# Side-chain replacements in an antibody Fv directed at ribosomal protein uL29

The site on large ribosomal subunit protein uL29 from Planctomycetota posed a mixed chemical problem. Its helices carried many glutamates, which are costly to bury without polar partners, alongside basic residues and nonpolar leucines and alanines. Nothing was measured: the structures were predicted, and every binding outcome was inferred from them.

Target sequence: MKARELREMSTEQLEALLRETSEALFRLRIQKQTERLASPMEPRMKRRLIARIKTILNERARAEAQKQGA

Starting Fv: VH: EVQLLESGGGVVQPGGSLRLSCAASGFTFSSSAMNWVRQAPGRGLEWVSAIYSVRGITYYADSVKGRFTISRDNSKNTLYLQMNSLRAEDTAVYYCAKSQTFFVGGVIAVSPAYWGQGTLVTVSS VL: DIVMTQSPLSLPVTPGEPASISCRSSQSLQNSRGNSFLDWYLQKPGQSPQLLIYLASIRYSGVPDRFSGSGSGTDFTLKISRVEAEDVGVYYCMQNRKEPKTFGQGTRLEIK

The predicted pose of the binder on its target:
Amino acid sequence: MKARELREMSTEQLEALLRETSEALFRLRIQKQTERLASPMEPRMKRRLIARIKTILNERARAEAQKQGA
Amino acid sequence: EVQLLESGGGVVQPGGSLRLSCAASGFTFSSSAMNWVRQAPGRGLEWVSAIYSVRGITYYADSVKGRFTISRDNSKNTLYLQMNSLRAEDTAVYYCAKSQTFFVGGVIAVSPAYWGQGTLVTVSS
Amino acid sequence: DIVMTQSPLSLPVTPGEPASISCRSSQSLQNSRGNSFLDWYLQKPGQSPQLLIYLASIRYSGVPDRFSGSGSGTDFTLKISRVEAEDVGVYYCMQNRKEPKTFGQGTRLEIK
């Protein structure tokens, strides 16, 4: 998912996506220990998505803190 | 079973303060977006504030910005609304609401789906 | 802020008859994929609001199929195919596209 598409999402939507993606990554790590993955690049792509979501959430947290502190 | 119970409402003079609480159970509170929504007597619903779970980002309606502060204590499963500089127009039943996440065909919707019974705040001289 | 406008504000109906409630937003509620972020709620007398519809057209769990939502962008409709006595209350649309979330004024559905 592209950064532009992520940035149109609400904070609620991003947090929901982050949780879902993190759970899916956890399940893939368990599956990797016991069976062959259908897509070897899938965990890497989920880690990248998680990192992008966290970057956007951190930016928004900083921006909202500045508005309320001002 | 999701349960939400608001408390802390009462009668207060203009310019006064109150703190509302919402006790939560039956779900993982720390991972849920939480909302305050109010309803003035005989009037419609007005969304007041939300606090989100990952970074604790908060949003407010313009009508309460600078006067109200939403917060949460995850160790007590409790949502708060600190209301300062109260005005007559803040008179309302205040509802606590938990958002539900829906995943539909790659689309994410997050909607207030569980609501408490409300607590009445009356601001009168 | 996105302004939500409902019509009618009062809706007397005969049991067994259909009912239709309109909701219009001052800005598009669509994202880049064309999904409209519009919820419908019912507040029965003496009760807290309950979610009926999300994403303009999807019924929430436990909502009877006589309720349907339609529309996109800025114009939305809630329909009840055959009104029952338990459907009495105030119906609200809410935009769930941008903070602050905003509600319509409400439509009071009553039995004639």

Numbering is sequential along each chain. Binder residues are marked VH or VL, and unmarked residues belong to the target. Initially, CDR-H2 reached from T11 and E15 across to N58 and Q68, CDR-H3 lay along E12 to E20, and basic VL side chains paired with E5, E8 and E12.

## 1. VH S31D/V54F

With VH S31D/V54F, the Fv was predicted to bind about as before. VH D31 kept the backbone hydrogen bond to R19 and also rested against it. VH F54 extended beyond the valine's partners, E15 and L18, to K54, L57 and N58, while VH I57 lost R60 and E64. These changes may have cancelled, and the starting design remained the running best.

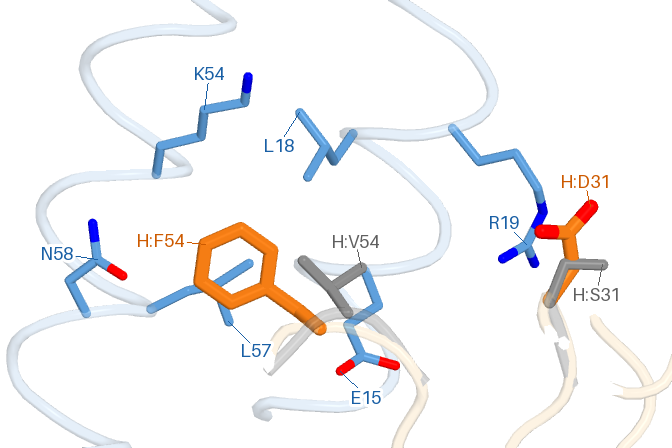
VH S31D/V54F, with old side chains in gray, new ones in orange, and target E15, L18, R19, K54, L57 and N58 in blue. Only one of the repeated predictions is pictured each time, with dashes for its possible hydrogen bonds; the text goes by what most predictions agree on, which may be fewer bonds.

## 2. VH V54N/T58N

Against the running best, the VH V54N/T58N variant was predicted to bind more tightly. In CDR-H2, the valine had touched E15 and L18 and the threonine had hydrogen-bonded to Q68, but neither asparagine held a steady contact. Nearby, VH R55 gained a salt bridge to E15 and VH Y52 a backbone hydrogen bond to R19. With other contacts lost, this rearrangement explained the gain only partly. Both replacements were carried forward.

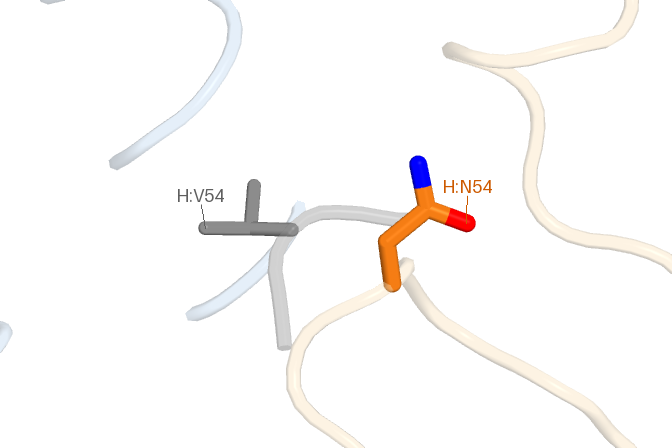
VH V54N, with the old binder laid onto the new pose and no target residue close enough to draw.

## 3. VH N54Y/VL K101Y

The VH N54Y/VL K101Y replacements enhanced predicted affinity. Unlike the asparagine, VH Y54 lay against E15, L18, K54, L57 and N58, with a backbone hydrogen bond to E15 and a hydrogen bond to N58. A ring with a polar tip plausibly suited these leucines and their polar surroundings. In CDR-L3, VL Y101 exchanged the lysine's salt bridge to E12 for a hydrogen bond. The two contributions could not be separated, and both tyrosines entered the running best.

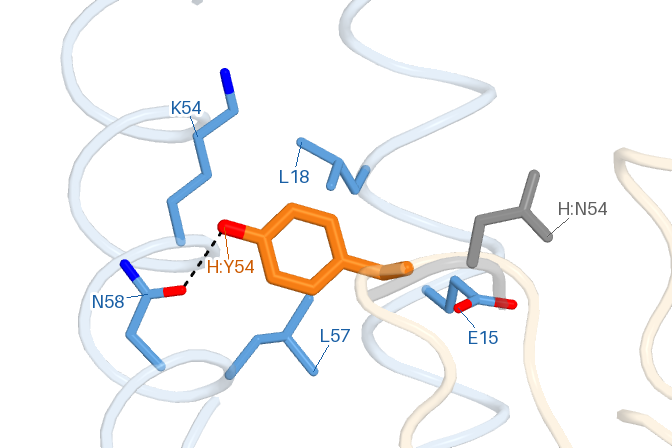
VH N54Y near target E15, L18, K54, L57 and N58, with the old binder laid onto the new pose.

## 4. VH F103L/VL R97G

Once VH F103L/VL R97G was introduced, modelled binding stayed about the same. Leucine in CDR-H3 met E20 as phenylalanine had. Glycine in CDR-L3 gave up the arginine's salt bridge and hydrogen bond to E8, suggesting that this pairing was dispensable. Neither replacement was kept.

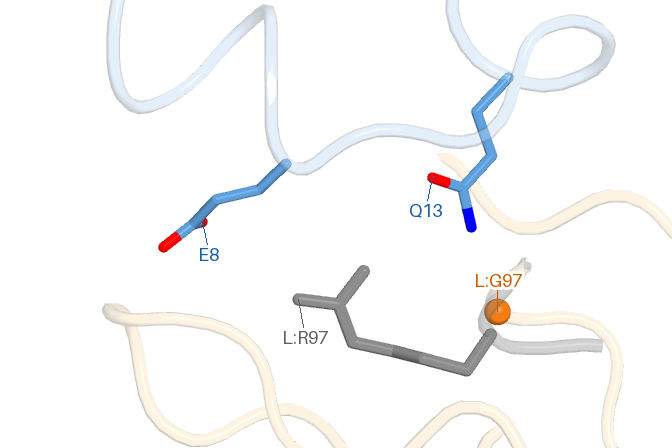
VL R97G beside target E8 and Q13.

## 5. VH Y52P/VL N31D

Relative to the running best, VH Y52P/VL N31D was predicted to bind far more weakly. Proline touched E15 instead of covering T11 and E12, and neighbouring VH S53 lost its hydrogen bonds to E15. In CDR-L1, aspartate placed a negative charge near E8, which the asparagine had only grazed. Lost packing and charge repulsion were both plausible causes.

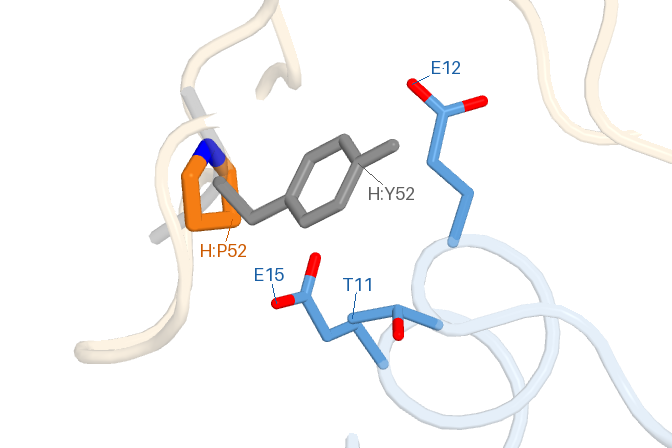
VH Y52P with target T11, E12 and E15.

## 6. VH S53R/VL E99L

The VH S53R/VL E99L replacements greatly reduced predicted affinity. VH S53 had hydrogen-bonded to E15, and VL E99, in CDR-L3, to the backbone of T11 and E12. The variant could not be placed reliably on the target, so crowding by arginine and loss of the glutamate's bonds remained conjectures.

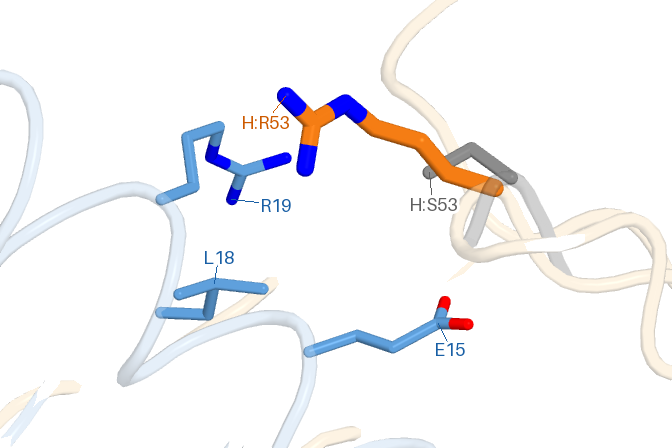
VH S53R with target E15, L18 and R19.

## 7. VH A33Y/VL Y101H

With VH A33Y/VL Y101H in place, the Fv was predicted to bind much more loosely. The small CDR-H1 alanine had sat against E12, whereas tyrosine reached E15, A16 and R19. VL H101 only brushed E12, losing the tyrosine's hydrogen bond. Both positions thus withdrew from E12, which may have outweighed the added contacts.

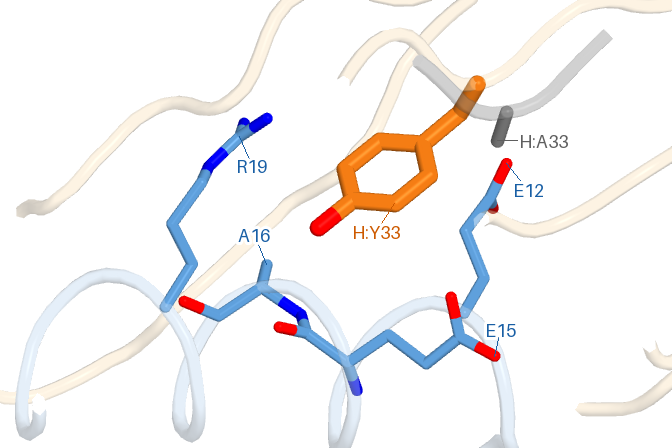
VH A33Y among target E12, E15, A16 and R19.

## 8. VH S53T/VL E99V

Compared with the running best, VH S53T/VL E99V showed far weaker computed binding. Threonine preserved the serine's hydrogen bonds to E15, but valine made no lasting contact where VL E99 had held T11 and E12. Backbone amides at the start of a helix often favor a carboxylate partner, making the glutamate's removal the likelier cause, although it was not isolated.

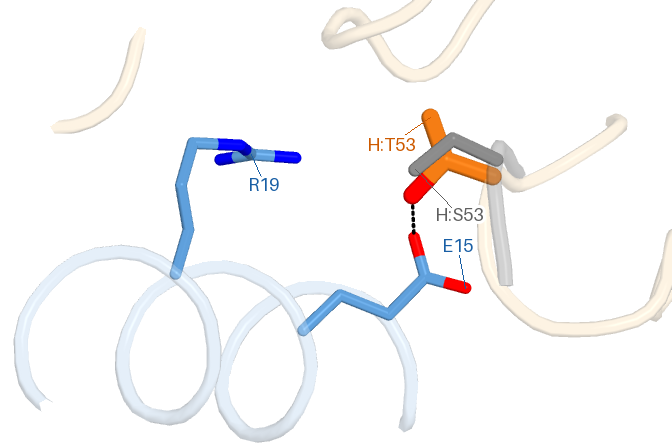
VH S53T beside target E15 and R19.

## 9. VH Y54F/VL E99M

The VH Y54F/VL E99M replacements sharply lowered predicted affinity. Phenylalanine lacked the tyrosine's hydrogen bond to N58 and no longer met L18 or K54. Methionine scarcely reached E12 and lost the glutamate's bonds to the target backbone. Each replacement removed a polar group, and either loss could have mattered.

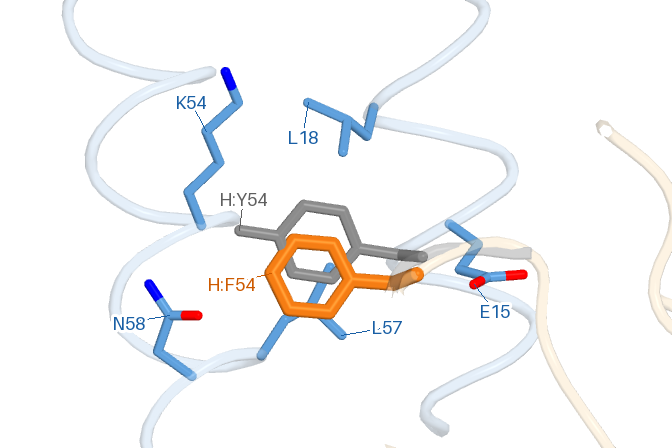
VH Y54F with target E15, L18, K54, L57 and N58.

## 10. VH S31D/Y52F

Once VH S31D/Y52F was introduced, the Fv was predicted to bind more loosely. VH D31 traded a backbone hydrogen bond to R19 for a salt bridge, and VH F52 still covered T11 and E12 while also touching E15. These contacts did not explain the decline. VH S31D had appeared in a neutral pair, which tentatively implicated the missing tyrosine hydroxyl.

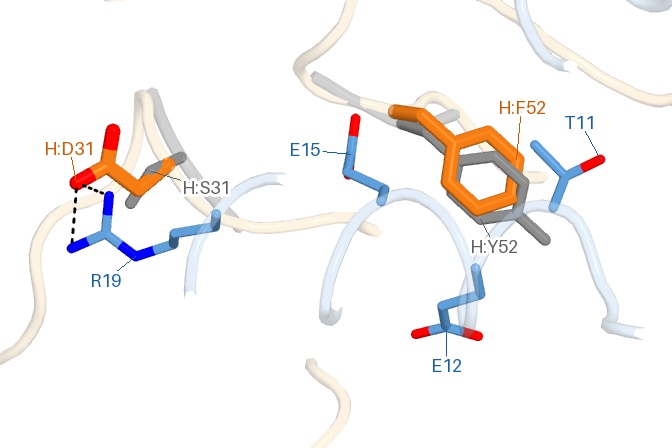
VH S31D/Y52F with target T11, E12, E15 and R19.

## 11. VH S53P/F103M

Against the running best, VH S53P/F103M was predicted to bind more tightly. Proline gave up the serine's hydrogen bonds to E15 and only skimmed E15 and R19, while methionine took over the contact with E20. No new contact accounted for the gain. Proline may have stiffened CDR-H2 in a useful shape, or flexible methionine may have fitted better. Both were carried forward.

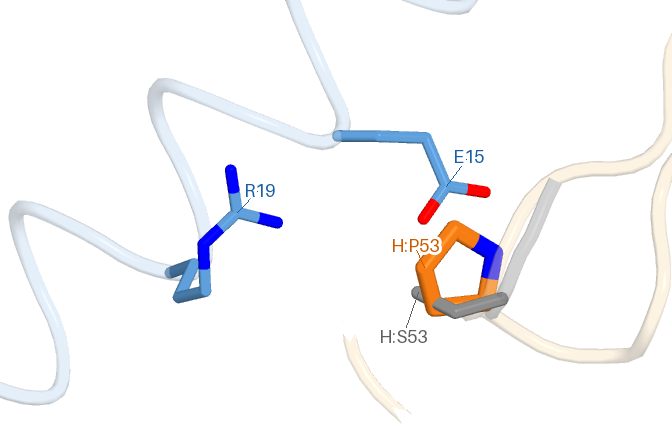
VH S53P beside target E15 and R19.

## 12. VH Y54W/VL E99L

The VH Y54W/VL E99L replacements greatly reduced modelled affinity, and no dependable arrangement of the complex emerged. Tryptophan may have been too bulky for the tyrosine's place against L18, K54, L57 and N58. However, leucine also removed the carboxylate that held the T11 and E12 backbone, a loss shared with variants 6, 8 and 9.

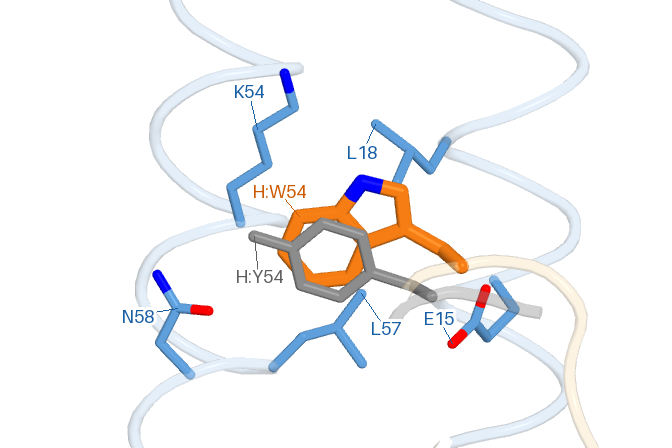
VH Y54W with target E15, L18, K54, L57 and N58.

## 13. VH Y52I/V110I

With VH Y52I/V110I, the Fv was expected to bind far more loosely. VH I52 touched T11, E12 and E15 as the tyrosine had, and VH I110 in CDR-H3 added Q13 to the valine's contact with E12. Elsewhere, VH Y54 lost its backbone hydrogen bond to E15, and VL E99 came near the like-charged E12. The new shapes may have shifted the fit around them.

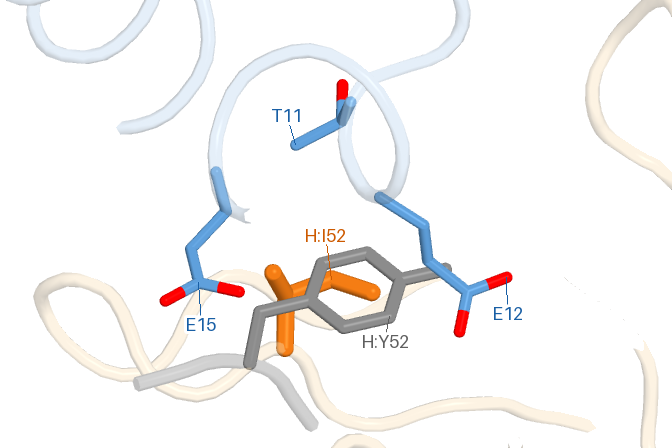
VH Y52I with target T11, E12 and E15.

## 14. VH Y52E/VL F37M

Relative to the running best, VH Y52E/VL F37M was predicted to bind much more weakly. The original rings had covered T11, E12 and E15 from CDR-H2 and Q13 from CDR-L1. The variant's placement was too uncertain to assign contacts, although a carboxylate beside E12 and E15 would probably be repelled.

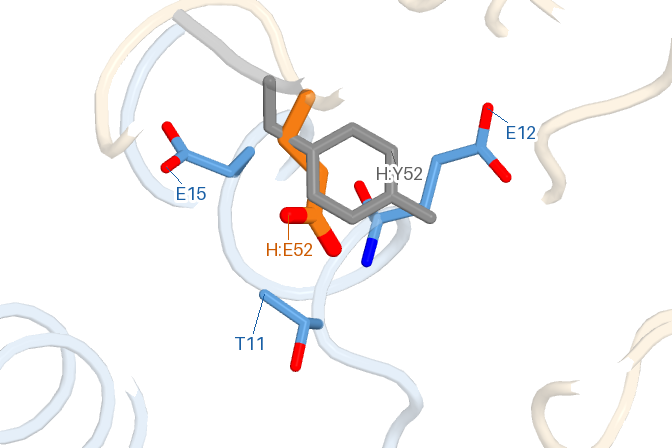
VH Y52E with target T11, E12 and E15.

## 15. VH Y54D/VL R33I

The VH Y54D/VL R33I replacements strongly reduced predicted affinity. Aspartate kept the backbone hydrogen bond to E15 but brought a like charge close to it and abandoned L18, K54, L57 and N58. Isoleucine removed the CDR-L1 salt bridge to E5. Both made the binder more negative, which probably suited this acidic surface poorly.

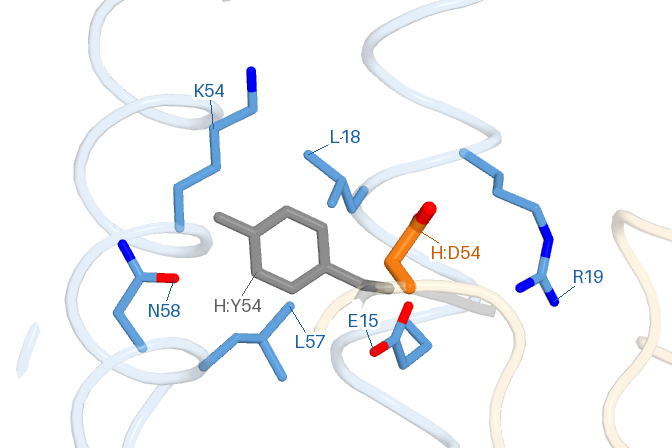
VH Y54D with target E15, L18, R19, K54, L57 and N58.

## 16. VH I57V/V110I

Once VH I57V/V110I was introduced, modelled binding became far looser. The shorter VH V57 retained T11 and A61 but lost target L57. VH I110 again reached Q13 as well as E12, while VH T101 lost A16. The recurrence of VH V110I in a large decline suggested limited room there, though reduced nonpolar contact in CDR-H2 could also have contributed.

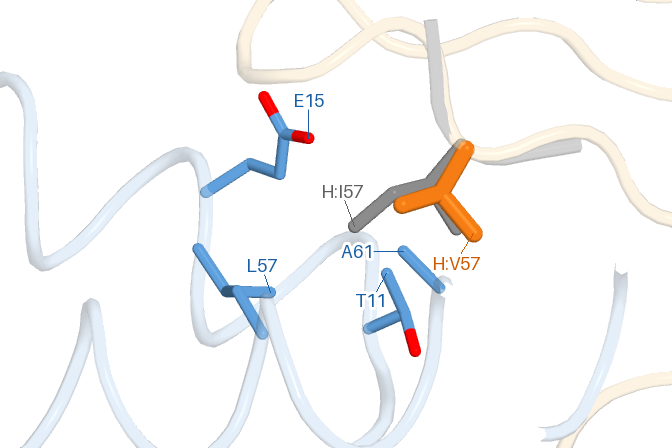
VH I57V with target T11, E15, L57 and A61.

## 17. VH I108E/VL R97F

Compared with the running best, VH I108E/VL R97F was predicted to bind far more weakly. VH I108 had rested on A16 and L17 with a backbone hydrogen bond to Q13, and VL R97 had paired with E8. No trustworthy model of the new contacts was obtained. Since variant 4 had tolerated losing the arginine, charge on a nonpolar patch or the phenylalanine's bulk seemed likelier causes.

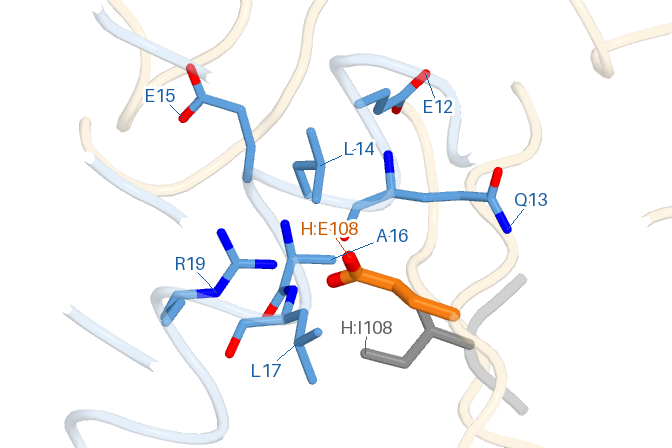
VH I108E near target E12, Q13, A16 and L17, with the variant laid onto the earlier design's pose.

## The resulting design

The overall best was variant 11, carrying VH S53P/V54Y/T58N/F103M and VL K101Y. It was predicted to bind far more tightly than the starting design, and its interface was modelled with confidence.

Final Fv: VH: EVQLLESGGGVVQPGGSLRLSCAASGFTFSSSAMNWVRQAPGRGLEWVSAIYPYRGINYYADSVKGRFTISRDNSKNTLYLQMNSLRAEDTAVYYCAKSQTFMVGGVIAVSPAYWGQGTLVTVSS VL: DIVMTQSPLSLPVTPGEPASISCRSSQSLQNSRGNSFLDWYLQKPGQSPQLLIYLASIRYSGVPDRFSGSGSGTDFTLKISRVEAEDVGVYYCMQNRKEPYTFGQGTRLEIK

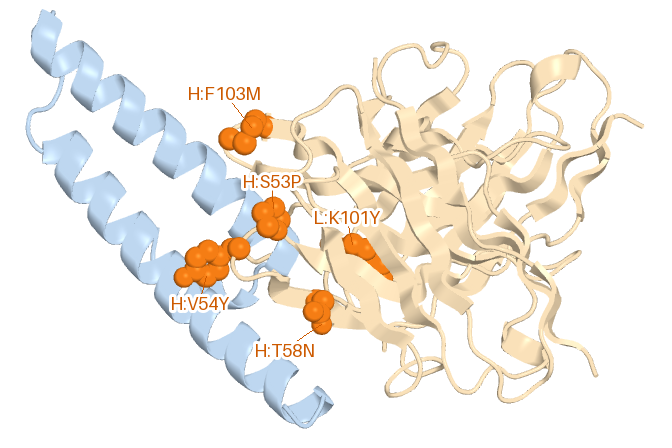
The whole final complex, with the target in pale blue, the binder in pale orange and side chains that differ from the start as orange spheres.

## What the predictions favored

Because replacements came in pairs, preferences at single positions remained inferences. The interface appeared to centre on T11, E12 and E15. There the predictions favored VL E99 as a hydrogen-bond acceptor for the target backbone and VH Y52 as an aromatic cover; every variant replacing either fared worse. Around E12 they favored compact VH A33 and VH V110, with hydroxyl donors at VH S99 and VL Y101.

The nonpolar patches were best served by VH Y54, spanning L18 and L57 while hydrogen-bonding to N58, by VH I57 against L57 and A61, and by VH I108 against A16 and L17. There was more latitude at VH 53, which accepted proline, at VH 103, which took several hydrophobic side chains, and at VL 97, which tolerated glycine.

The predictions disfavored new carboxylates near E8, E12, E15 or the nonpolar patches, hydrophobic residues in place of VL E99, and added bulk at the small positions facing E12.